# A minibinder against a Nocardia single-stranded DNA-binding protein

The target was single-stranded DNA-binding protein from Nocardia, possibly just one domain of it.

Target sequence: MREKDSLWKCPTDRVLVGREHRGDENGTTRYRYARLVLGEGEDALTAAVSQGEWSSPIRESKSRFVANRGEVLIGREHQGDESGVTRYLVGTVSVDDRPVAFTDTGWSESVPESASQLVARDGEVMVGRSHSGDENGSTQHQNAAPTLPD

Starting minibinder: RRRRLKPPSVGVTVMGADGSQFTFDSSADADAYLEAFLRDPSSVPGVEKLSPRERRSLARIAEASR

Structure prediction before any mutation:
């Protein structure tokens, strides 16, 4: 896999909601991210995201990462080729200084890495990723929905 | 009061194999930009601010997209 020596992080106060990869090791990746908002119009409250820790390195060709409870994906780093390692950056989300909880909504369908487009459903975010093999190997994302304190 | 926590808009970062990153307001905007870049790189907004390396990366990304 040819995201050699790549580092990506969500812009400030955004969380990962989708990922696409097209092609082989020389292909391209698209990350989709969003800002979470409670309410509508002038009364809307925008969520803040606090950066947590990078994970330990995980071999890309046989990786399965799930953020801890209350954490979401906000970044990814990869070093090396298909035999290299990947790390994930997690974050926590708050609205008006109150933490947002997340309820696991399950793993996506399994798709080939070389032609993958995994986008969380409206209102869901990504909290994990699994990949095995090379660009023809399978990829999945684990999603979650926010649960607000009342 | 009505409480819904939802993403109002989705930004997109396109990353090439060399780690170059390009950010857009939507996937549609990314696709349109890449298509225009393939047609005539000099005609797309902001191309003059890109380094030669970034332009080469965009060319590869655009080729791989279509």
């Amino acid at each position: 896999m040819r995201e050699k020596d790549s580092l990506w992080k969500c812009p400030t106060d955004r969380v990962l909601v989708g990922r696409e990869h097209r092609g082989d090791e020389n292909g391209t990746t698209r990350y989709r991210y969003a800002r979470l908002v409670l309410g509508e119009g002038e009364d809307a409250l925008t969520a803040a995201v606090s950066q947590g820790e990078w994970s330990s390195p995980i071999r890309e060709s046989k990786s399965r990462f799930v953020a801890n409870r209350g954490e979401v994906l906000i970044g990814r780093e990869h070093q090396g080729d298909e035999s290299g390692v990947t790390r994930y950056l997690v974050g926590t989300v708050s609205v008006d200084d109150r933490p947002v909880a997340f309820t696991d909504t399950g793993w996506s369908e399994s798709v080939p890495e070389s032609a993958s487009q995994l986008v969380a459903r409206d209102g869901e975010v990504m909290v994990g990723r699994s990949h095995s093999g090379d660009e023809n190997g399978s990829t999945q994302h684990q999603n979650a929905a926010p649960t607000l304190p009342d | 009061r009505r409480r819904r926590l939802k993403p109002p808009s989705v930004g997109v970062t396109v990353m090439g194999a060399d780690g170059s990153q390009f950010t857009f307001d939507s996937s549609a905007d990314a696709d349109a930009y890449l298509e225009a870049f393939l047609r005539d790189p000099s005609s797309v907004p902001g191309v003059e601010k890109l380094s030669p390396r970034e332009r080469r990366s965009l060319a590869r990304i655009a080729e791989a997209s279509r």

All structures and outcomes described here were predicted by a model, and none was measured.

## The N-terminal strand and the interface margins

The L5R mutant ranked lower than the starting design, which served as the template (the best design so far). In the binder's first strand, L5 had nestled among target L36, V37, L38, V95, V100, P146 and L148. With arginine, the model found no reliable binding mode, probably because this hydrophobic patch offered nothing to compensate a buried charge.

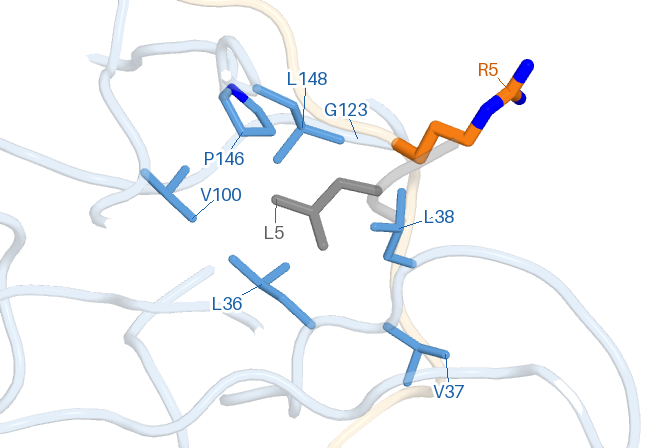
L5R overlaid on the template's pose near target L36, V37, L38, V100, P146 and L148, with the old side chain gray, the new one orange and target residues blue. Dashes in these pictures mark polar contacts in a single prediction; only those that persist from model to model count as bonds in the text.

A17D left the ranking essentially unchanged. Alanine and aspartate both rested against target N26 from the loop after the binder's second strand. A short, charged side chain seemed acceptable beside this polar residue, but it added no interaction and was not kept.

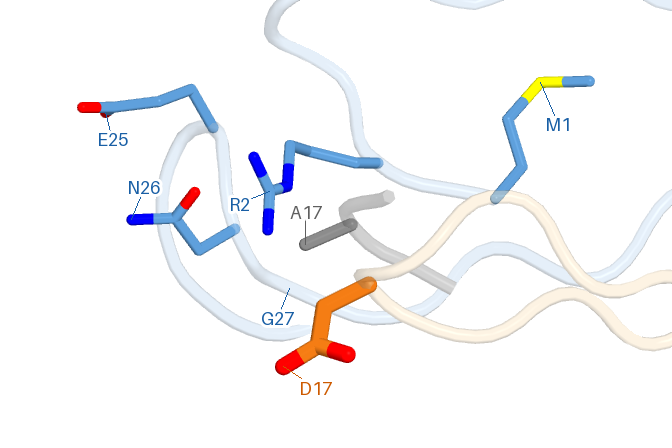
A17D with target M1, R2, E25, N26 and G27.

With L34A, in the binder's first helix, computed binding went down. L34 had only grazed target R30, yet the mutant could not be placed with confidence. So marginal a contact hardly explained the loss, and the leucine may instead have been supporting the binder's own fold.

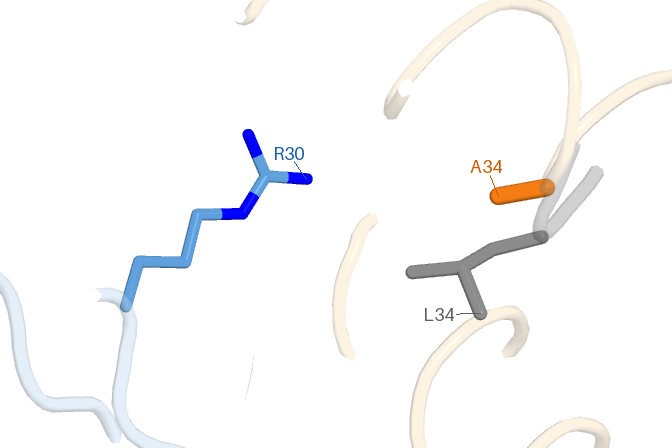
L34A beside target R30.

L34E also came out behind in the prediction. Glutamate might in principle have paired with target R30, which the leucine had brushed, but no dependable complex emerged. Together, the two edits suggested that this position needed hydrophobic bulk, which neither a methyl group nor a carboxylate supplied.

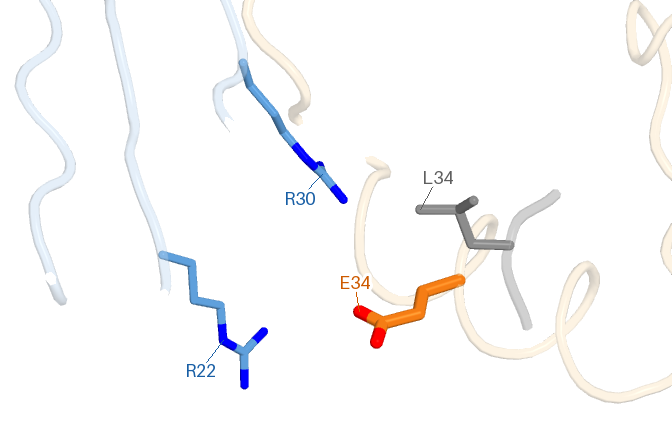
L34E superimposed on the template's pose, with target R22 and R30.

## The central strand and its neighbours

The V14F mutant ranked about level with the template. Like valine, phenylalanine lay against target R30 from the binder's second, central strand. Elsewhere, binder F24 gained a backbone hydrogen bond to target Y33, binder D25 a salt bridge to target R14, and binder S65 a hydrogen bond to target R30, while binder D31 lost its salt bridge to R30. These changes apparently balanced out, and valine stayed.

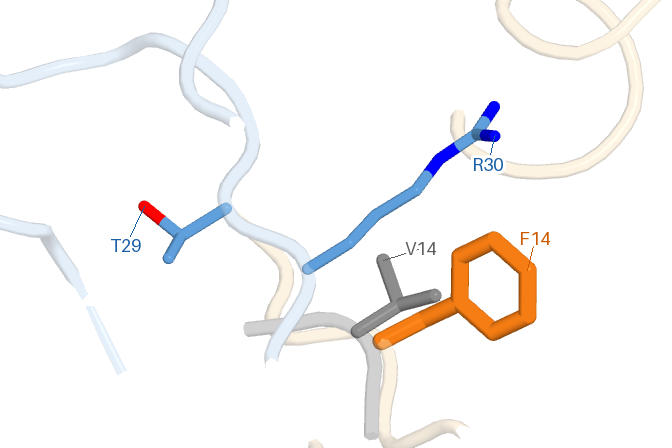
V14F with target T29 and R30.

G11A, at the start of the central strand, came out far ahead in the prediction. Alanine preserved the glycine's backbone hydrogen bond with target Y33 and added a methyl group against that residue. Binder V12 now also reached target R32, and binder T13 formed a hydrogen bond to Y33, although binder Q21 lost its bond to the backbone of target L7. The methyl probably filled a small gap while restraining a flexible backbone. This mutant became the template.

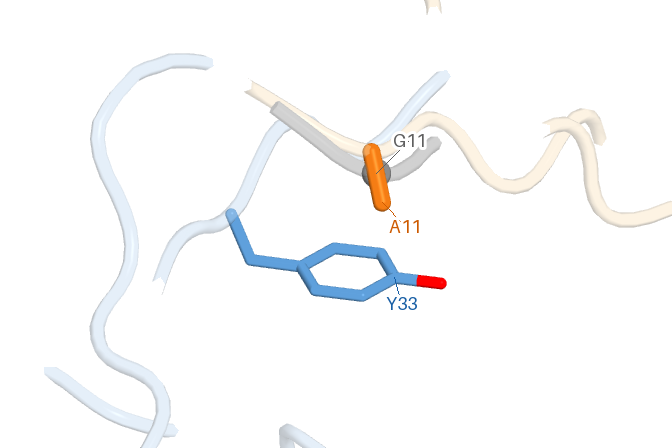
G11A beside target Y33.

Computed binding fell sharply with V12F. On the central strand, valine had fitted against target R30 and R32, whereas the phenylalanine mutant had no convincing placement. A compact, branched residue favors strand geometry and can lie along the nonpolar stems of arginines; the ring was probably too large for that space.

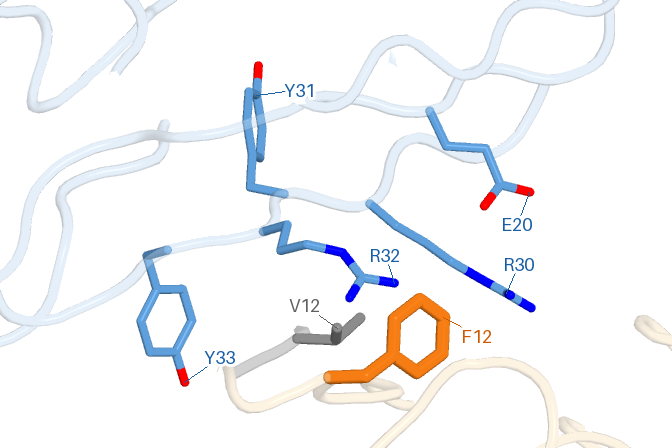
V12F with target E20, R30, Y31, R32 and Y33.

V14Y ranked far lower than the template. The valine's contact with target R30 gave way to an uncertain complex. Size alone was a poor explanation, since phenylalanine had been tolerated here. The extra hydroxyl may have been hard to accommodate, or the template, which now carried A11, may have left less room for a ring.

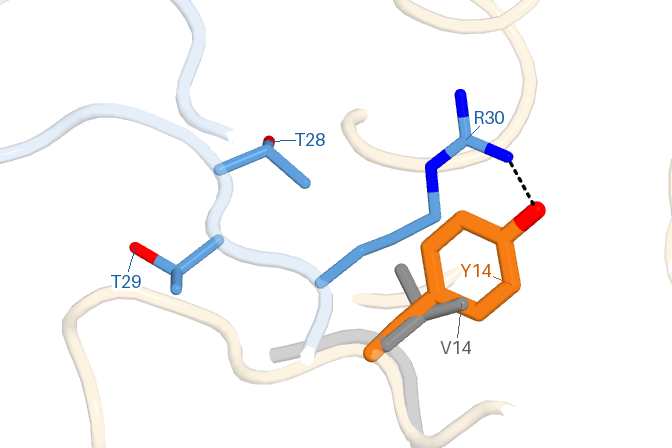
V14Y with target T28, T29 and R30.

The I61Y mutant, edited in the binder's second helix, fell far behind in the prediction. I61 had made only glancing contact with target T28 in this template, and with tyrosine the model settled on no clear arrangement. The lost contact explained little, though a bulky ring could have disturbed how the helix sat against the rest of the binder.

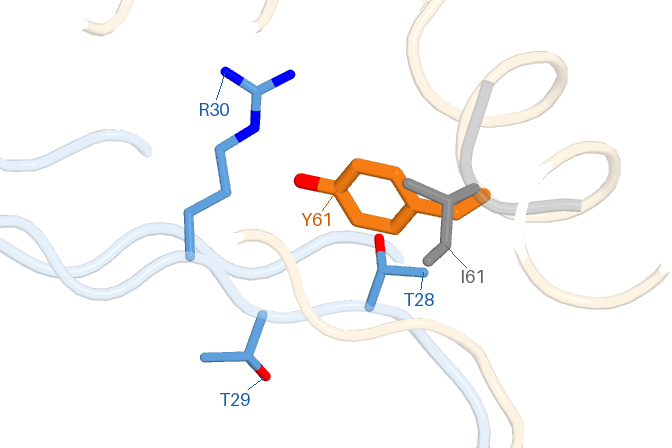
I61Y laid onto the template's pose near target T28, T29 and R30.

V10G, in the loop leading into the central strand, lowered computed binding. Valine had packed against target V17 and R32, while glycine merely skimmed target Y33 and A34. The binder's N-terminus gained contacts, with R2 on target T147, R4 on target A145 and a backbone hydrogen bond from R3 to target L148, but binder L5 lost touch with target V95. The gains apparently could not offset the missing hydrophobic side chain and a looser loop.

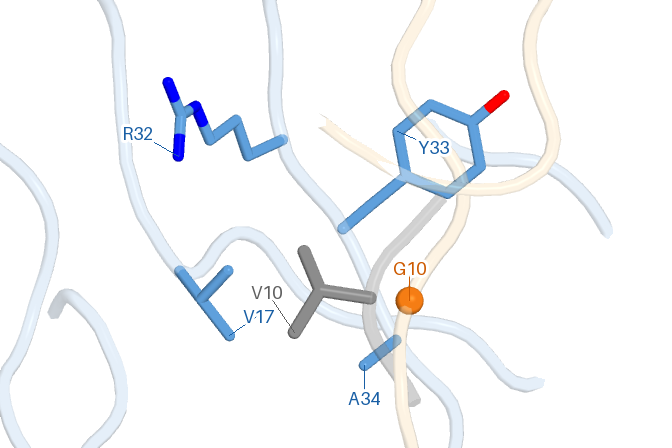
V10G with target V17, R32, Y33 and A34.

## Around the target's N26 loop

A64Q, near the end of the second helix, ranked higher. Alanine had offered only a backbone hydrogen bond to target R22. In its place, glutamine hydrogen-bonded to the backbone of target N26 and to target T28, and lay against G27 between them. Its length and its amide, which can both donate and accept hydrogen bonds, seemed well matched to this polar turn. The edit joined G11A in the template.

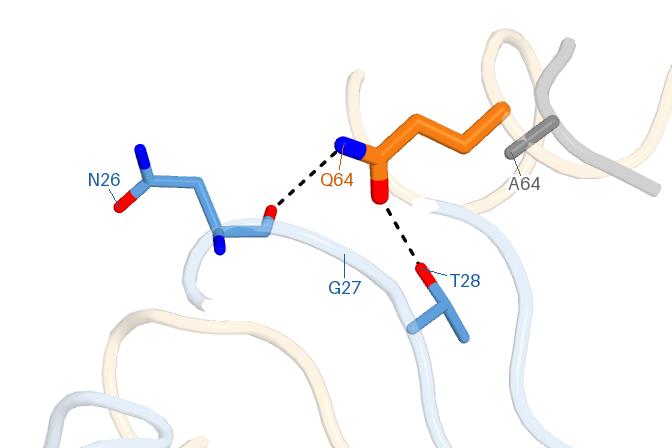
A64Q with target N26, G27 and T28.

With A17I, the design dropped far down the ranking. In this template, the loop alanine had touched target N26 and shared a backbone hydrogen bond with target R2, but the isoleucine mutant yielded no trustworthy pose. Since aspartate had been tolerated in the starting design, the difficulty may have been a branched, hydrophobic side chain in a tight, polar setting.

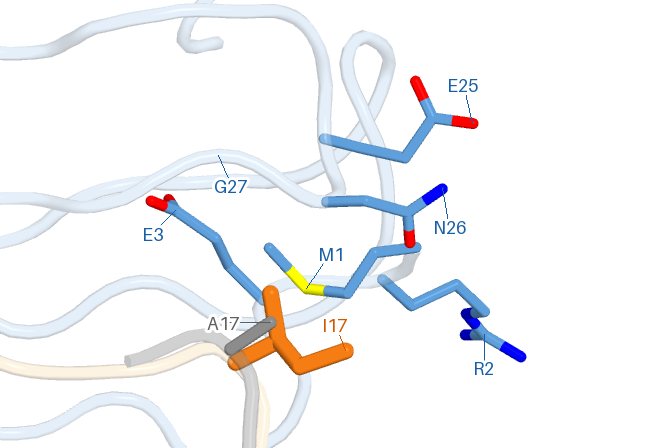
A17I with target M1, R2, E3, E25, N26 and G27.

## The binder's sheet and the target's aromatic face

T13F sent computed binding steeply down. From the middle of the central strand, threonine had packed against target W8 and Y33, paired with the backbone of target Y31 and hydrogen-bonded to Y33. Phenylalanine left the model unsure of the complex. Although aromatic neighbours can welcome another ring, this one probably crowded them, and it also removed the threonine's hydroxyl.

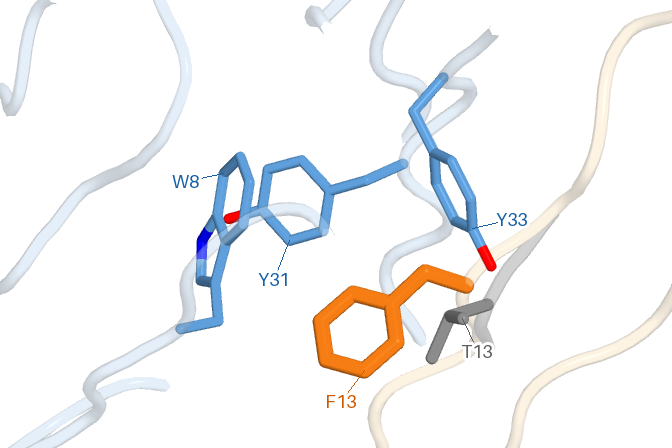
T13F with target W8, Y31 and Y33.

The A11L mutant came out far behind in the prediction. Alanine had combined backbone pairing and close packing at target Y33, whereas leucine gave no well-defined binding mode. The series of glycine, alanine and leucine suggested a space that fitted one methyl group, with more bulk prying the strands apart.

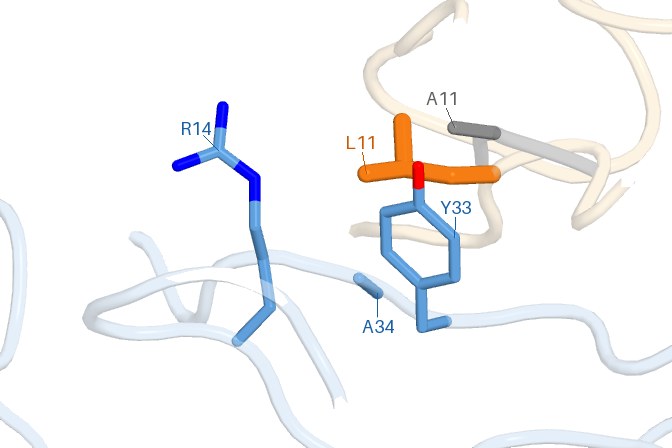
A11L with target R14, Y33 and A34.

G16K, at the far end of the central strand, ranked much lower. Glycine had lightly touched target M1 and G27, and the lysine mutant could not be positioned reliably. Those faint contacts did not account for the drop. The binder may have needed glycine's backbone freedom to enter its turn, or lacked room for a long side chain.

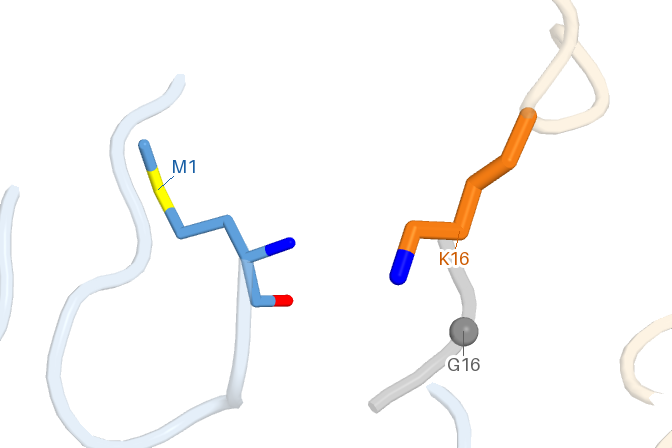
G16K overlaid on the template's pose beside target M1.

Computed binding went up with T23P, in the binder's third strand. Proline, like threonine, scarcely reached target Y33. The gains appeared elsewhere, as binder Q21 settled against target W8 and binder S27 formed a hydrogen bond to target R30. Proline often disrupts strands, but an edge strand can accept it, and here its rigidity may have positioned nearby residues. The template now carried G11A+T23P+A64Q.

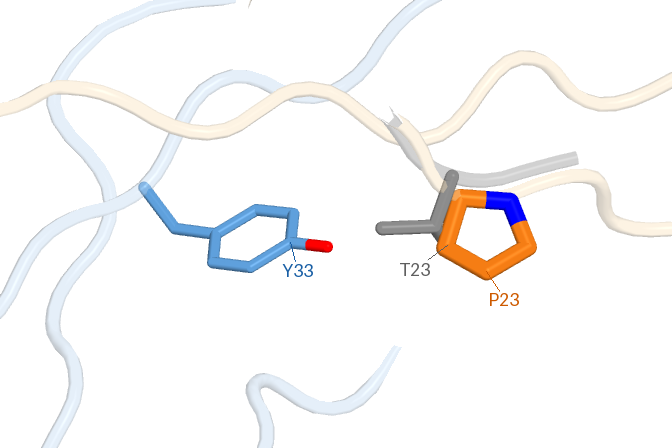
T23P beside target Y33.

V12R ranked far below the new template. Valine's packing against target R30 and R32 was replaced by no credible pose. Repulsion from those two arginines was a plausible cause, but the earlier loss with neutral phenylalanine suggested that size mattered as well.

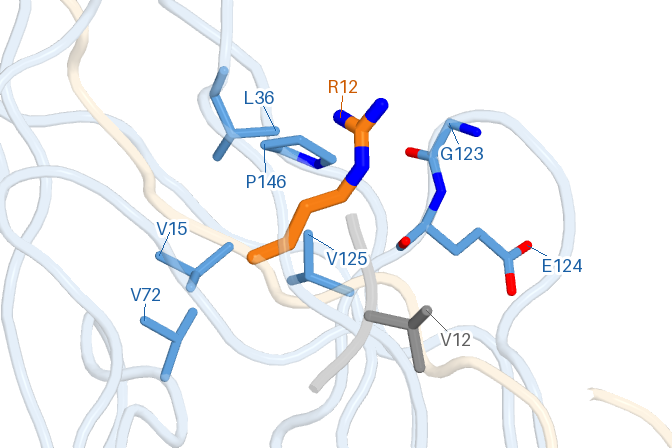
V12R superimposed on the template's pose, with target V15, L36, V72, G123, E124, V125 and P146.

M15R, also on the central strand, finished far behind in the prediction. Both residues paired with the backbone of target T29. Methionine had rested on target Y31, however, while arginine instead touched target S6 and hydrogen-bonded to the backbone of target D5. The new polar contact seemed a poor exchange for a flexible, nonpolar side chain covering an aromatic ring.

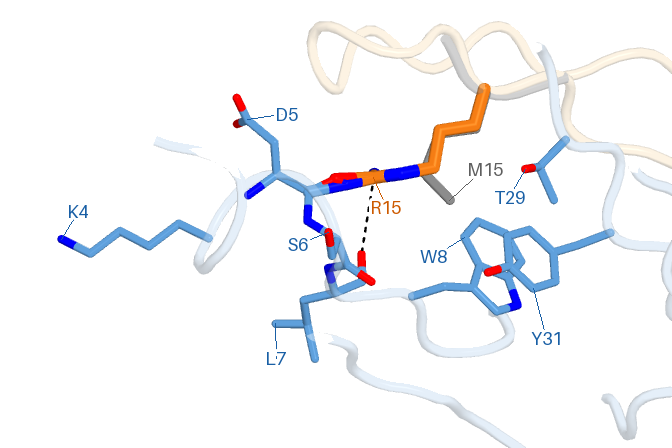
M15R with target D5, S6, W8, T29 and Y31.

The T13I mutant ranked lower. Isoleucine kept the backbone pairing with target Y31 and the packing on target W8 and Y33, and even added packing on Y31. It lost the threonine's hydrogen bond to Y33, and binder S27 lost its bond to target R30. With both isoleucine and phenylalanine behind, a small side chain bearing a hydroxyl appeared to be worth more here than extra hydrophobic surface.

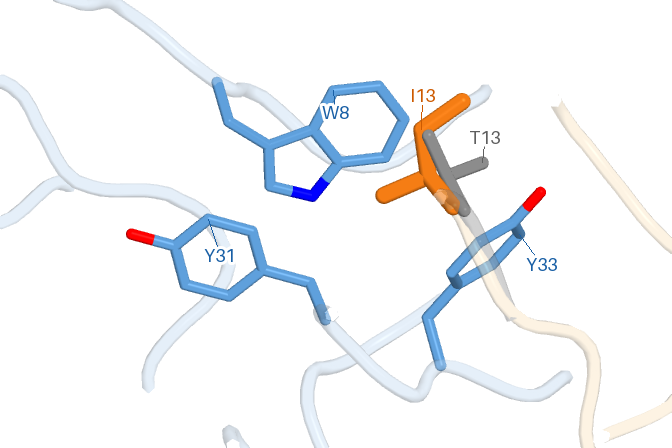
T13I with target W8, Y31 and Y33.

## What the target wants from a binder

The best design carried G11A+T23P+A64Q. It ranked far higher than the starting design, and its interface was predicted with confidence.

Final sequence: RRRRLKPPSVAVTVMGADGSQFPFDSSADADAYLEAFLRDPSSVPGVEKLSPRERRSLARIAEQSR

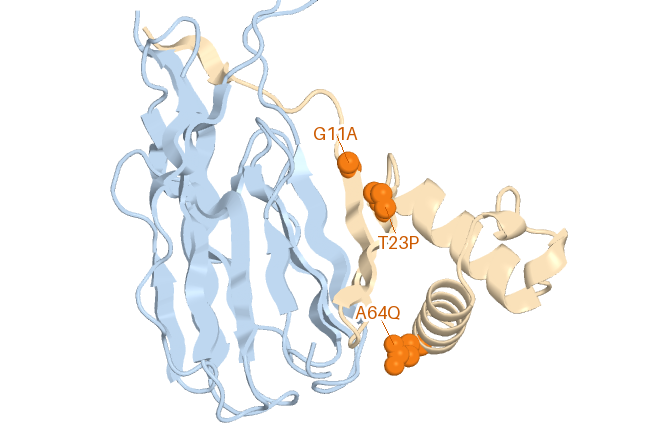
The whole final complex, with the target pale blue, the binder pale orange and the side chains that differ from the start as orange spheres.

The predictions favored a binder strand paired with the backbone of target T29, Y31 and Y33, carrying closely fitted side chains. On the aromatic face, that meant alanine at binder position 11, threonine at 13 and methionine at 15. Toward target R30 and R32, it meant compact valines at 12 and 14, with binder S27 and D31 supplying polar partners.

Beyond that strand, the model favored leucine at binder position 5 in the hydrophobic patch around target L36, V37 and L38, valine at 10 against target V17 and R32, and glutamine at 64 along target N26 to T28. Binder G16, P23, L34 and I61 were preferred despite little direct contact, perhaps because they shaped the binder itself.

The predictions argued against arginine at binder positions 5, 12 and 15, larger side chains at 11, 12, 13 and 16, tyrosine at 14 or 61, isoleucine at 17, and loss of hydrophobic bulk at 10 or 34.